Minibinder swaps against the SH2 domain of SH2 domain-containing protein 2A

The target was the SH2 domain of human SH2 domain-containing protein 2A.

Target sequence: WFHGFITRREAERLLEPKPQGCYLVRFSESAVTFVLTYRSRTCCRHFLLAQLRDGRHVVLGEDSAHARLQDLLLHYTAHPLSPYGETLTEPL

Starting binder: GLSSSQGGLLYYKLLALKRLFEVYESGKFKSDDDFARKVRDLTKDAGRKYIGVEPTREDVKRWVRNFRKDPEKFRRLYEELKRRLQ

The two are predicted to dock like this:
Amino acid sequence: WFHGFITRREAERLLEPKPQGCYLVRFSESAVTFVLTYRSRTCCRHFLLAQLRDGRHVVLGEDSAHARLQDLLLHYTAHPLSPYGETLTEPL
Amino acid sequence: GLSSSQGGLLYYKLLALKRLFEVYESGKFKSDDDFARKVRDLTKDAGRKYIGVEPTREDVKRWVRNFRKDPEKFRRLYEELKRRLQ
Repeated sequence: WFHGFITRREAERLLEPKPQGCYLVRFSESAVTFVLTYRSRTCCRHFLLAQLRDGRHVVLGEDSAHARLQDLLLHYTAHPLSPYGETLTEPL
Repeated sequence: GLSSSQGGLLYYKLLALKRLFEVYESGKFKSDDDFARKVRDLTKDAGRKYIGVEPTREDVKRWVRNFRKDPEKFRRLYEELKRRLQ
């Protein structure tokens, strides 16, 4: 699920043939954020991930913080991401 | 700043940037595949420790390709990340 320094375009190409909800995490082009990229119905969606001062992970714009990134990902397999109302399904 | 456990992902990002520059500046690689292999060898244990996964060969080859397209962008990231994690 973790892909490091791949570009947005590379992430979209990797996910294009995959079923809805297939996802990966990559480094953003800013120094301190990460990106959750997932396959939506017709395109990919990209969410910024931040790490709080206490080390917990959060999707920017959401209010659910998780100790491990894996816990965050598991949470969003059961809870939709706003505003699109979609869940994650499987890691790439 | 962040503790090592609190900054695991950011620490791994910093380490990966450091290793990209170390291998690149050494010039001690025979090809881009060899460059990627050396970077992967230097980052895989930290990947298990801080991320929970080792980076794949294919991903590190992408990292090398992206690094070589714009090494100044990667240097700016590295310098900024060092400053923020002080």

All structures and effects on binding came from computational predictions, and none was measured.

Trial 1. K13T replaced a helix 1 lysine that lay against target Phe5 and Phe27 and hydrogen-bonded to the backbone of Ser28, Ser30 and Ala31. Where this swap was made, predicted affinity climbed, and the variant became the parent, the base for further swaps. Thr13 gave up those bonds but touched target Phe5, Phe27 and Phe34. A compact, uncharged side chain probably suited this aromatic cluster better.

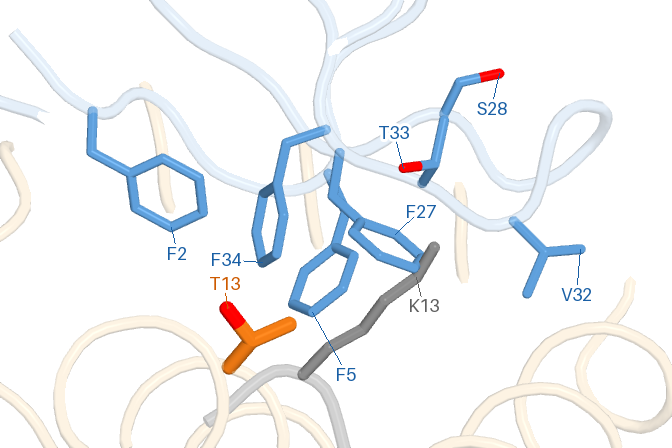
K13T, with the old side chain gray, the new one orange and target residues, including Phe5, Phe27 and Phe34, blue. Only one of the repeated predictions is pictured each time, with dashes for its possible hydrogen bonds; the text counts only contacts that most of the models share.

Trial 2. I51V and R62H changed binder Ile51, which touched target Trp1 and Phe2, and binder Arg62, which touched target Ile6, Glu10 and Leu14. Swapped into the parent, the pair left predicted binding about the same and was not kept. Val51 held both contacts and added a backbone hydrogen bond to Trp1, while His62 lost Leu14. Small gains and losses may have cancelled.

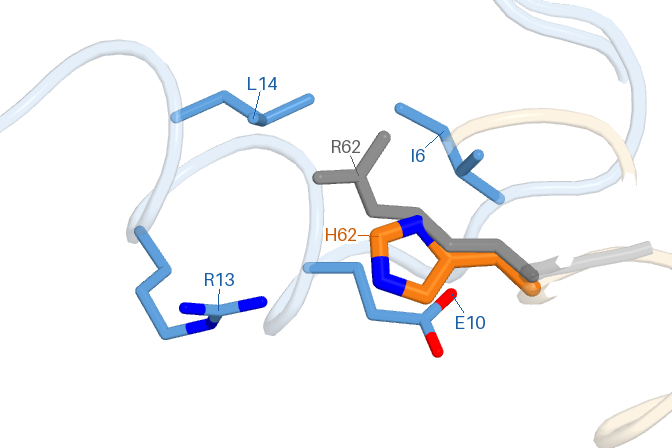
R62H beside target Ile6, Glu10, Arg13 and Leu14.

Trial 3. Q6E changed a loop glutamine that grazed target Gln51, Gly55 and His57, and L77K a helix 4 leucine resting on target Phe27, Glu29 and Val32. Under these swaps, predicted affinity went up, and both were carried forward. Glu6 made a backbone hydrogen bond to target Gln51. Lys77 still touched Phe27 and Val32 and bonded to the backbone of target Ser28 and Glu29. Lysine's greasy stem and polar tip plausibly suited that loop, though this trial did not separate the swaps.

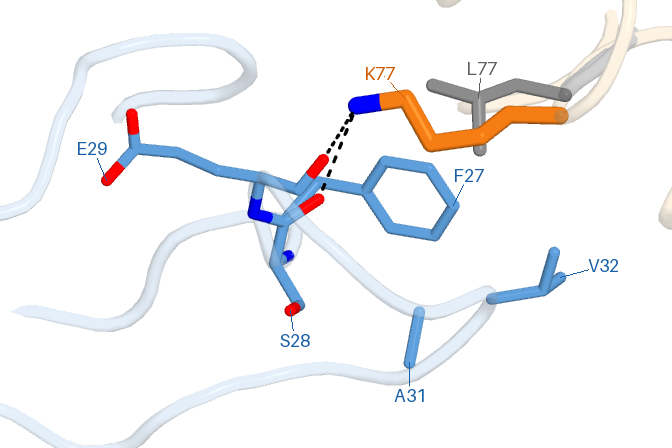
L77K beside target Phe27, Ser28, Glu29 and Val32.

Trial 4. L10E replaced a helix 1 leucine that leaned on target Phe34. Benchmarked against the parent, the variant ranked higher for predicted binding and took its place. Binder Glu10 still touched Phe34, and binder Leu9 gained contact with target Trp1. The helix may have settled slightly differently, but the contacts did not explain a preference for glutamate.

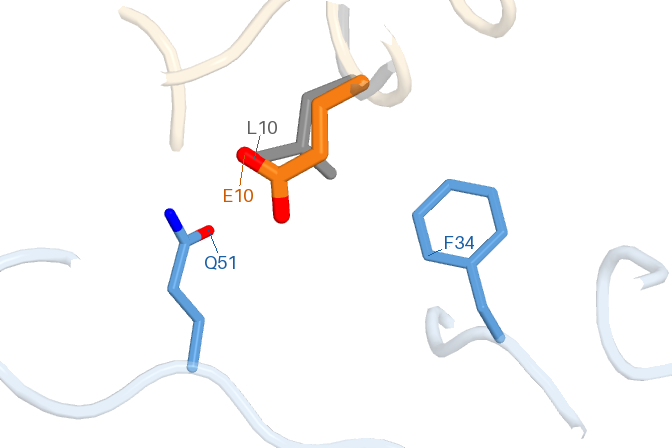
L10E beside target Phe34 and Gln51.

Trial 5. T13Q lengthened the binder residue seated among target Phe5, Phe27 and Phe34. With this swap, predicted affinity fell steeply, and the parent stood. Gln13 lost Phe34, binder Leu9 lost target Trp1 and Phe2, and binder Ile51 lost the backbone bond it made to Trp1 in the parent. The longer side chain seemed to displace neighbouring parts of the interface.

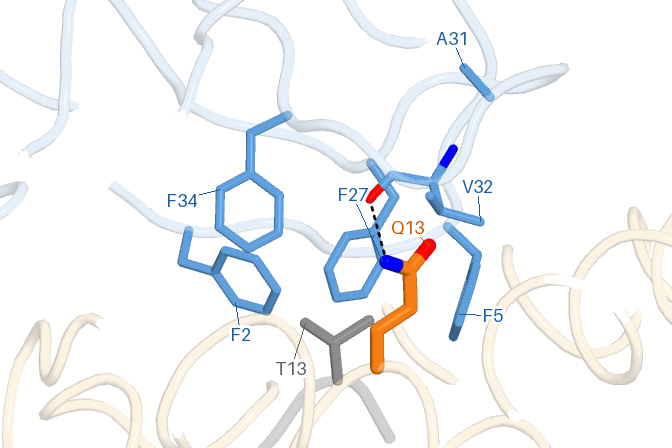
T13Q among target Phe2, Phe5, Phe27 and Phe34.

Trial 6. T13L changed the same threonine in the phenylalanine cluster, and D59Q a helix 3 aspartate that touched and hydrogen-bonded to target His3. Introduced into the parent, the pair severely impaired modelled binding and was dropped. Leu13 kept all three phenylalanines, but Gln59 only brushed target Phe2 and His3, and binder Ile51 lost its bond to Trp1. Extra bulk at 13, the missing His3 bond, or both could have been responsible.

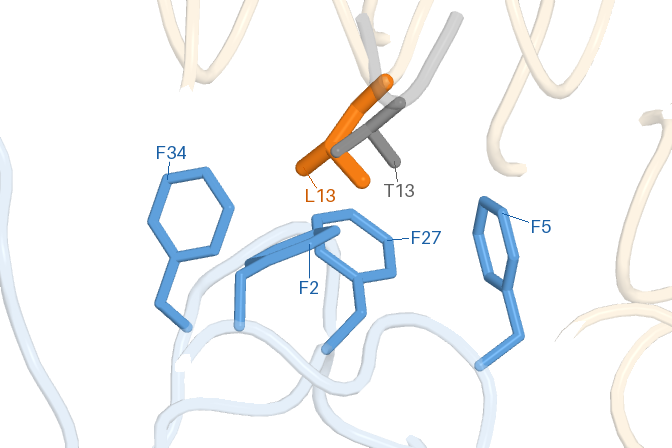
T13L among target Phe2, Phe5, Phe27 and Phe34.

Trial 7. T13R put a long, positive side chain where threonine met the target's three phenylalanines. Under this swap, computed affinity went down sharply, so Thr13 stayed. Arg13 bonded to the backbone of target Ser28, Ala31 and Thr33 but lost Phe34, and binder Leu9 and Ile51 lost their holds on target Trp1. As with the original lysine, bonds to the loop apparently did not make up for a poorer fit.

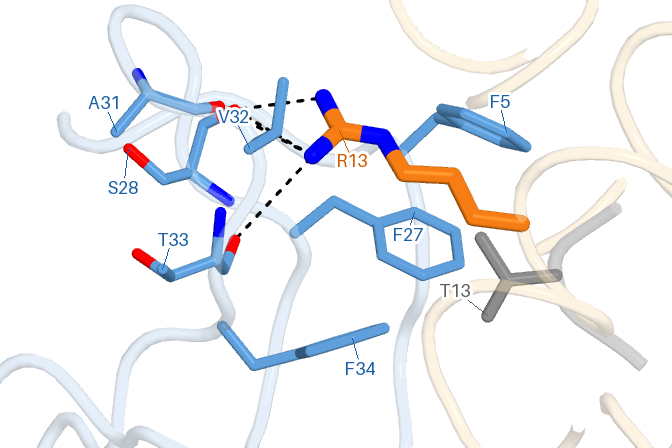
T13R with target Phe5, Phe27, Ser28, Ala31 and Thr33.

Trial 8. L2N and V53W changed two binder loop residues: Leu2 had no lasting target contact, and Val53 skimmed target Trp1 and Phe2. Compared with the parent, the variant ranked about equally for predicted binding and was set aside. Asn2 stayed unengaged, while Trp53 lay against both aromatics and bonded to the Phe2 backbone. The contacts did not explain why this brought no gain.

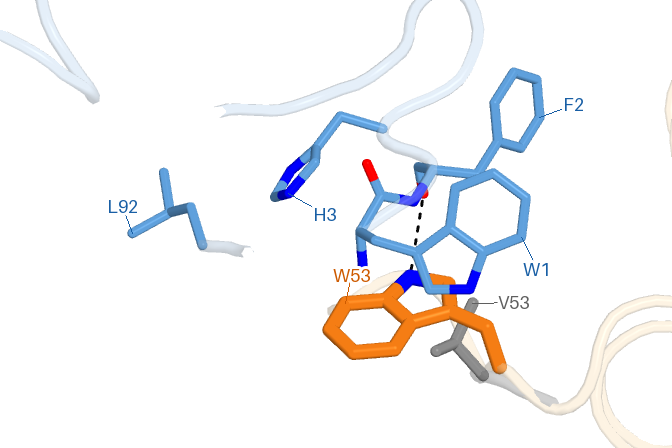
V53W beside target Trp1, Phe2, His3 and Leu92.

Trial 9. T13F placed a ring where threonine touched target Phe5, Phe27 and Phe34. Where it was made, predicted affinity dropped far below that of the parent, which was retained. Phe13 touched all three and target Val32, but binder Leu9 and Ile51 again lost their Trp1 interactions, and binder Lys77 lost target Phe27. The site seemed to select for small size or threonine's branched shape over hydrophobicity.

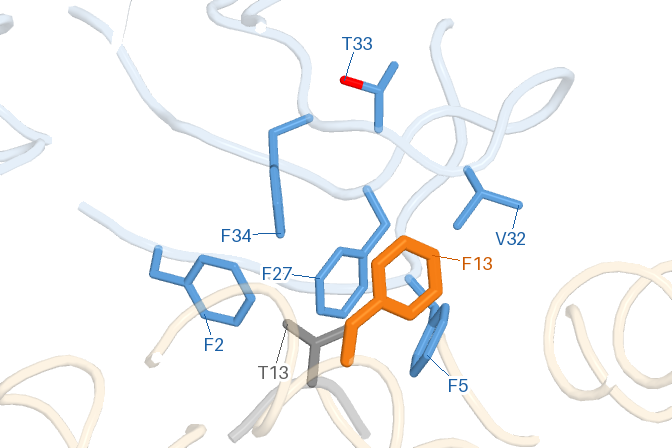
T13F among target Phe5, Phe27, Val32 and Phe34.

Trial 10. I51R replaced the helix 2 isoleucine that rested on target Phe2 and made a backbone hydrogen bond to Trp1. Swapped into the parent, it greatly weakened predicted binding and was discarded. Arg51 lost both interactions and only grazed target Gln70. Since valine had been tolerated in trial 2, this aromatic patch probably preferred a compact nonpolar partner.

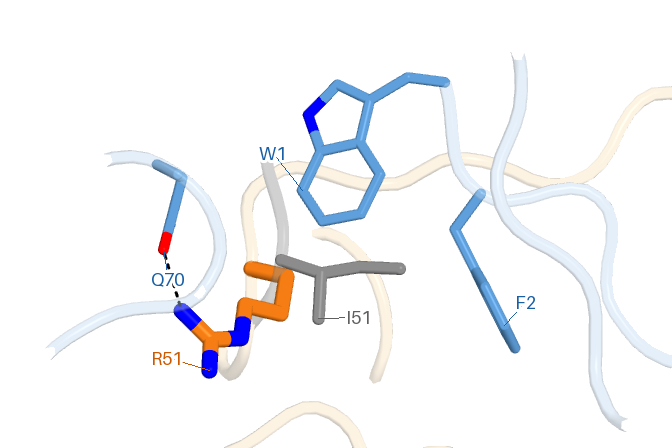
I51R with target Trp1, Phe2 and Gln70.

Trial 11. S3T altered a binder loop serine with no stable target contact. Under this swap, predicted affinity held steady, and the parent was unchanged. Thr3 made no stable contact either, so its extra methyl group likely had nothing to engage.

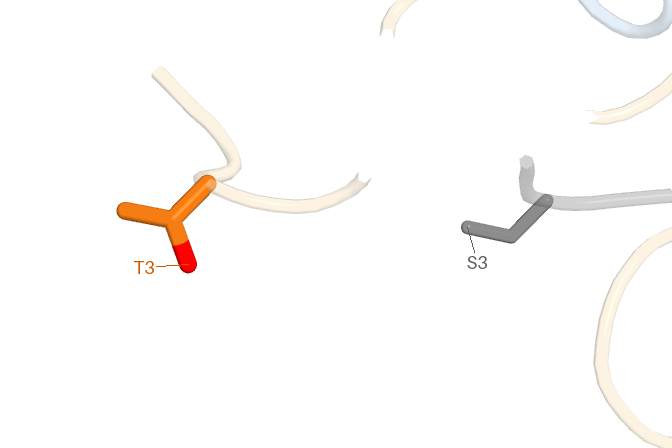
S3T, with the old binder laid onto the new pose and no target residue near enough to draw.

Trial 12. N66E changed a helix 3 asparagine hydrogen-bonded to target Glu10 and the Phe5 backbone, and E80V a helix 4 glutamate touching target Val32. Set against the parent, the variant ranked lower for predicted binding and was not kept. Val80 retained Val32. Glu66 lost both bonds, touched target Thr7 and sat near the like charge of target Glu29. Trading a hydrogen-bond donor for an acid was the likelier cause, though neither swap was tested alone.

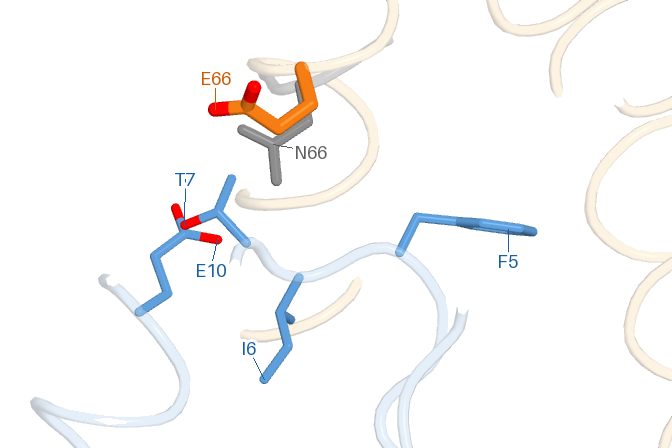
N66E beside target Phe5, Ile6, Thr7 and Glu10.

Trial 13. Y12R replaced a helix 1 tyrosine lying against target Phe2. With this swap, expected affinity fell heavily, and Tyr12 was retained. The variant could not be placed reliably on the target, so its contacts were unknown. Loss of aromatic packing was a plausible reason.

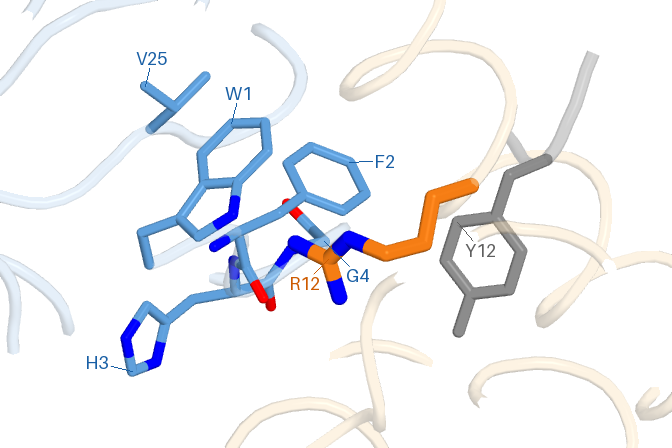
Y12R, laid onto the parent's pose, near target Trp1, Phe2, His3 and Val25.

Trial 14. E6Q restored the starting glutamine in place of a binder glutamate that by then had no persistent target contact. Made in the parent, the swap did not appreciably alter predicted binding, and Glu6 stayed. Gln6 only brushed target Gln51. This suggested that L77K had supplied the gain in trial 3.

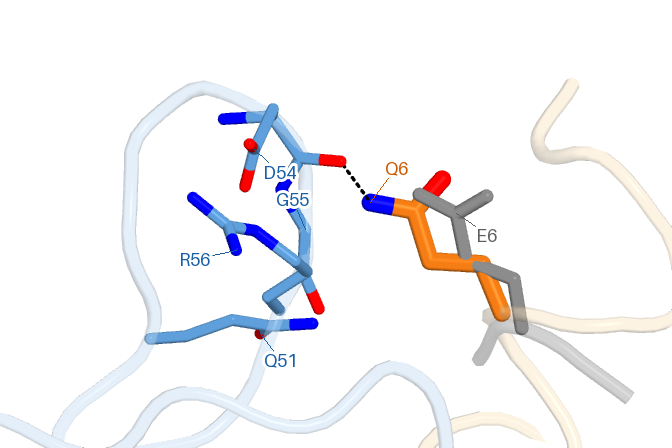
E6Q near target Gln51, Asp54, Gly55 and Arg56.

Trial 15. L9I changed a helix 1 leucine touching target Trp1, Phe2 and Phe34, and D59N the aspartate bonded to target His3. Under the pair, predicted affinity went down, and neither was kept. Both positions held their contacts, Ile9 added target Leu69, and binder Glu10 bonded to target Gln51, so the contacts did not explain the decline. Altered branching at 9 or lost charge at 59 might have mattered.

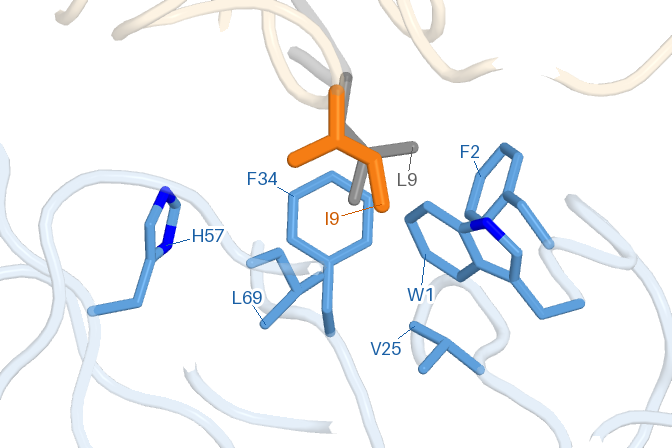
L9I among target Trp1, Phe2, Phe34 and Leu69.

Trial 16. S3Y put a large ring in place of the loop serine that lacked steady target contact. Benchmarked against the parent, the variant ranked about equally for predicted binding and was not adopted. Tyr3 found no partner, which, as with threonine, suggested a position outside the interface.

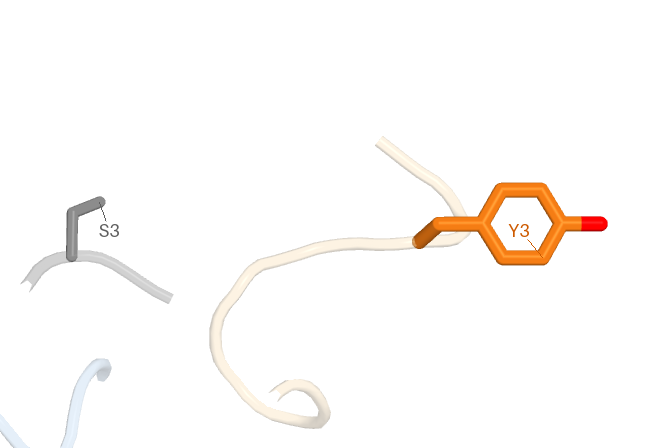
S3Y, with the old binder laid onto the new pose and no target residue within drawing range.

The best design came from trial 4 and carried Q6E, L10E, K13T and L77K. Its predicted binding was far better than the starting binder's, and its interface was modelled with confidence.

Final binder: GLSSSEGGLEYYTLLALKRLFEVYESGKFKSDDDFARKVRDLTKDAGRKYIGVEPTREDVKRWVRNFRKDPEKFRRKYEELKRRLQ

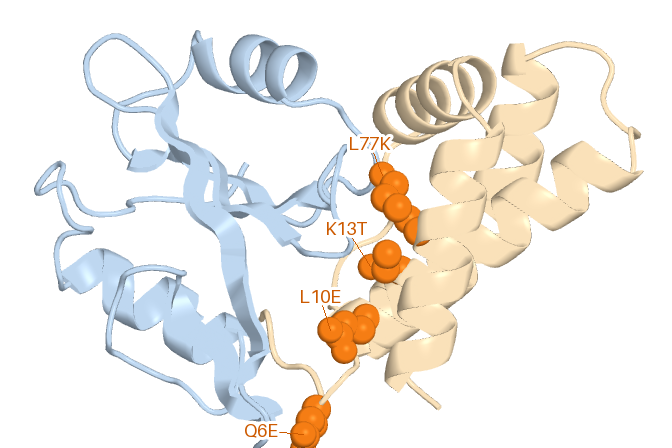
The final complex, with the target pale blue, the binder pale orange and side chains that differ from the start as orange spheres.

The predictions favored close, largely nonpolar cover of the target's aromatics: binder Leu9, Tyr12 and Ile51 over the Trp1 and Phe2 patch, and a small threonine at binder position 13 among Phe5, Phe27 and Phe34. Binder Ala16, Leu17, Leu20, Trp63 and Phe74 surrounded target Phe5 but were never varied. Around this core, the predictions favored glutamate over leucine at binder position 10 and, probably, Lys77 for bonding to the backbone of target Ser28 and Glu29. Paired swaps gave weaker support for keeping binder Asp59 at target His3 and binder Asn66 at target Phe5 and Glu10. The changes to avoid were larger side chains at 13, arginine at 12 or 51, and likely an acid at 66. Swaps at binder loop positions 2, 3, 6 and 53 made little predicted difference.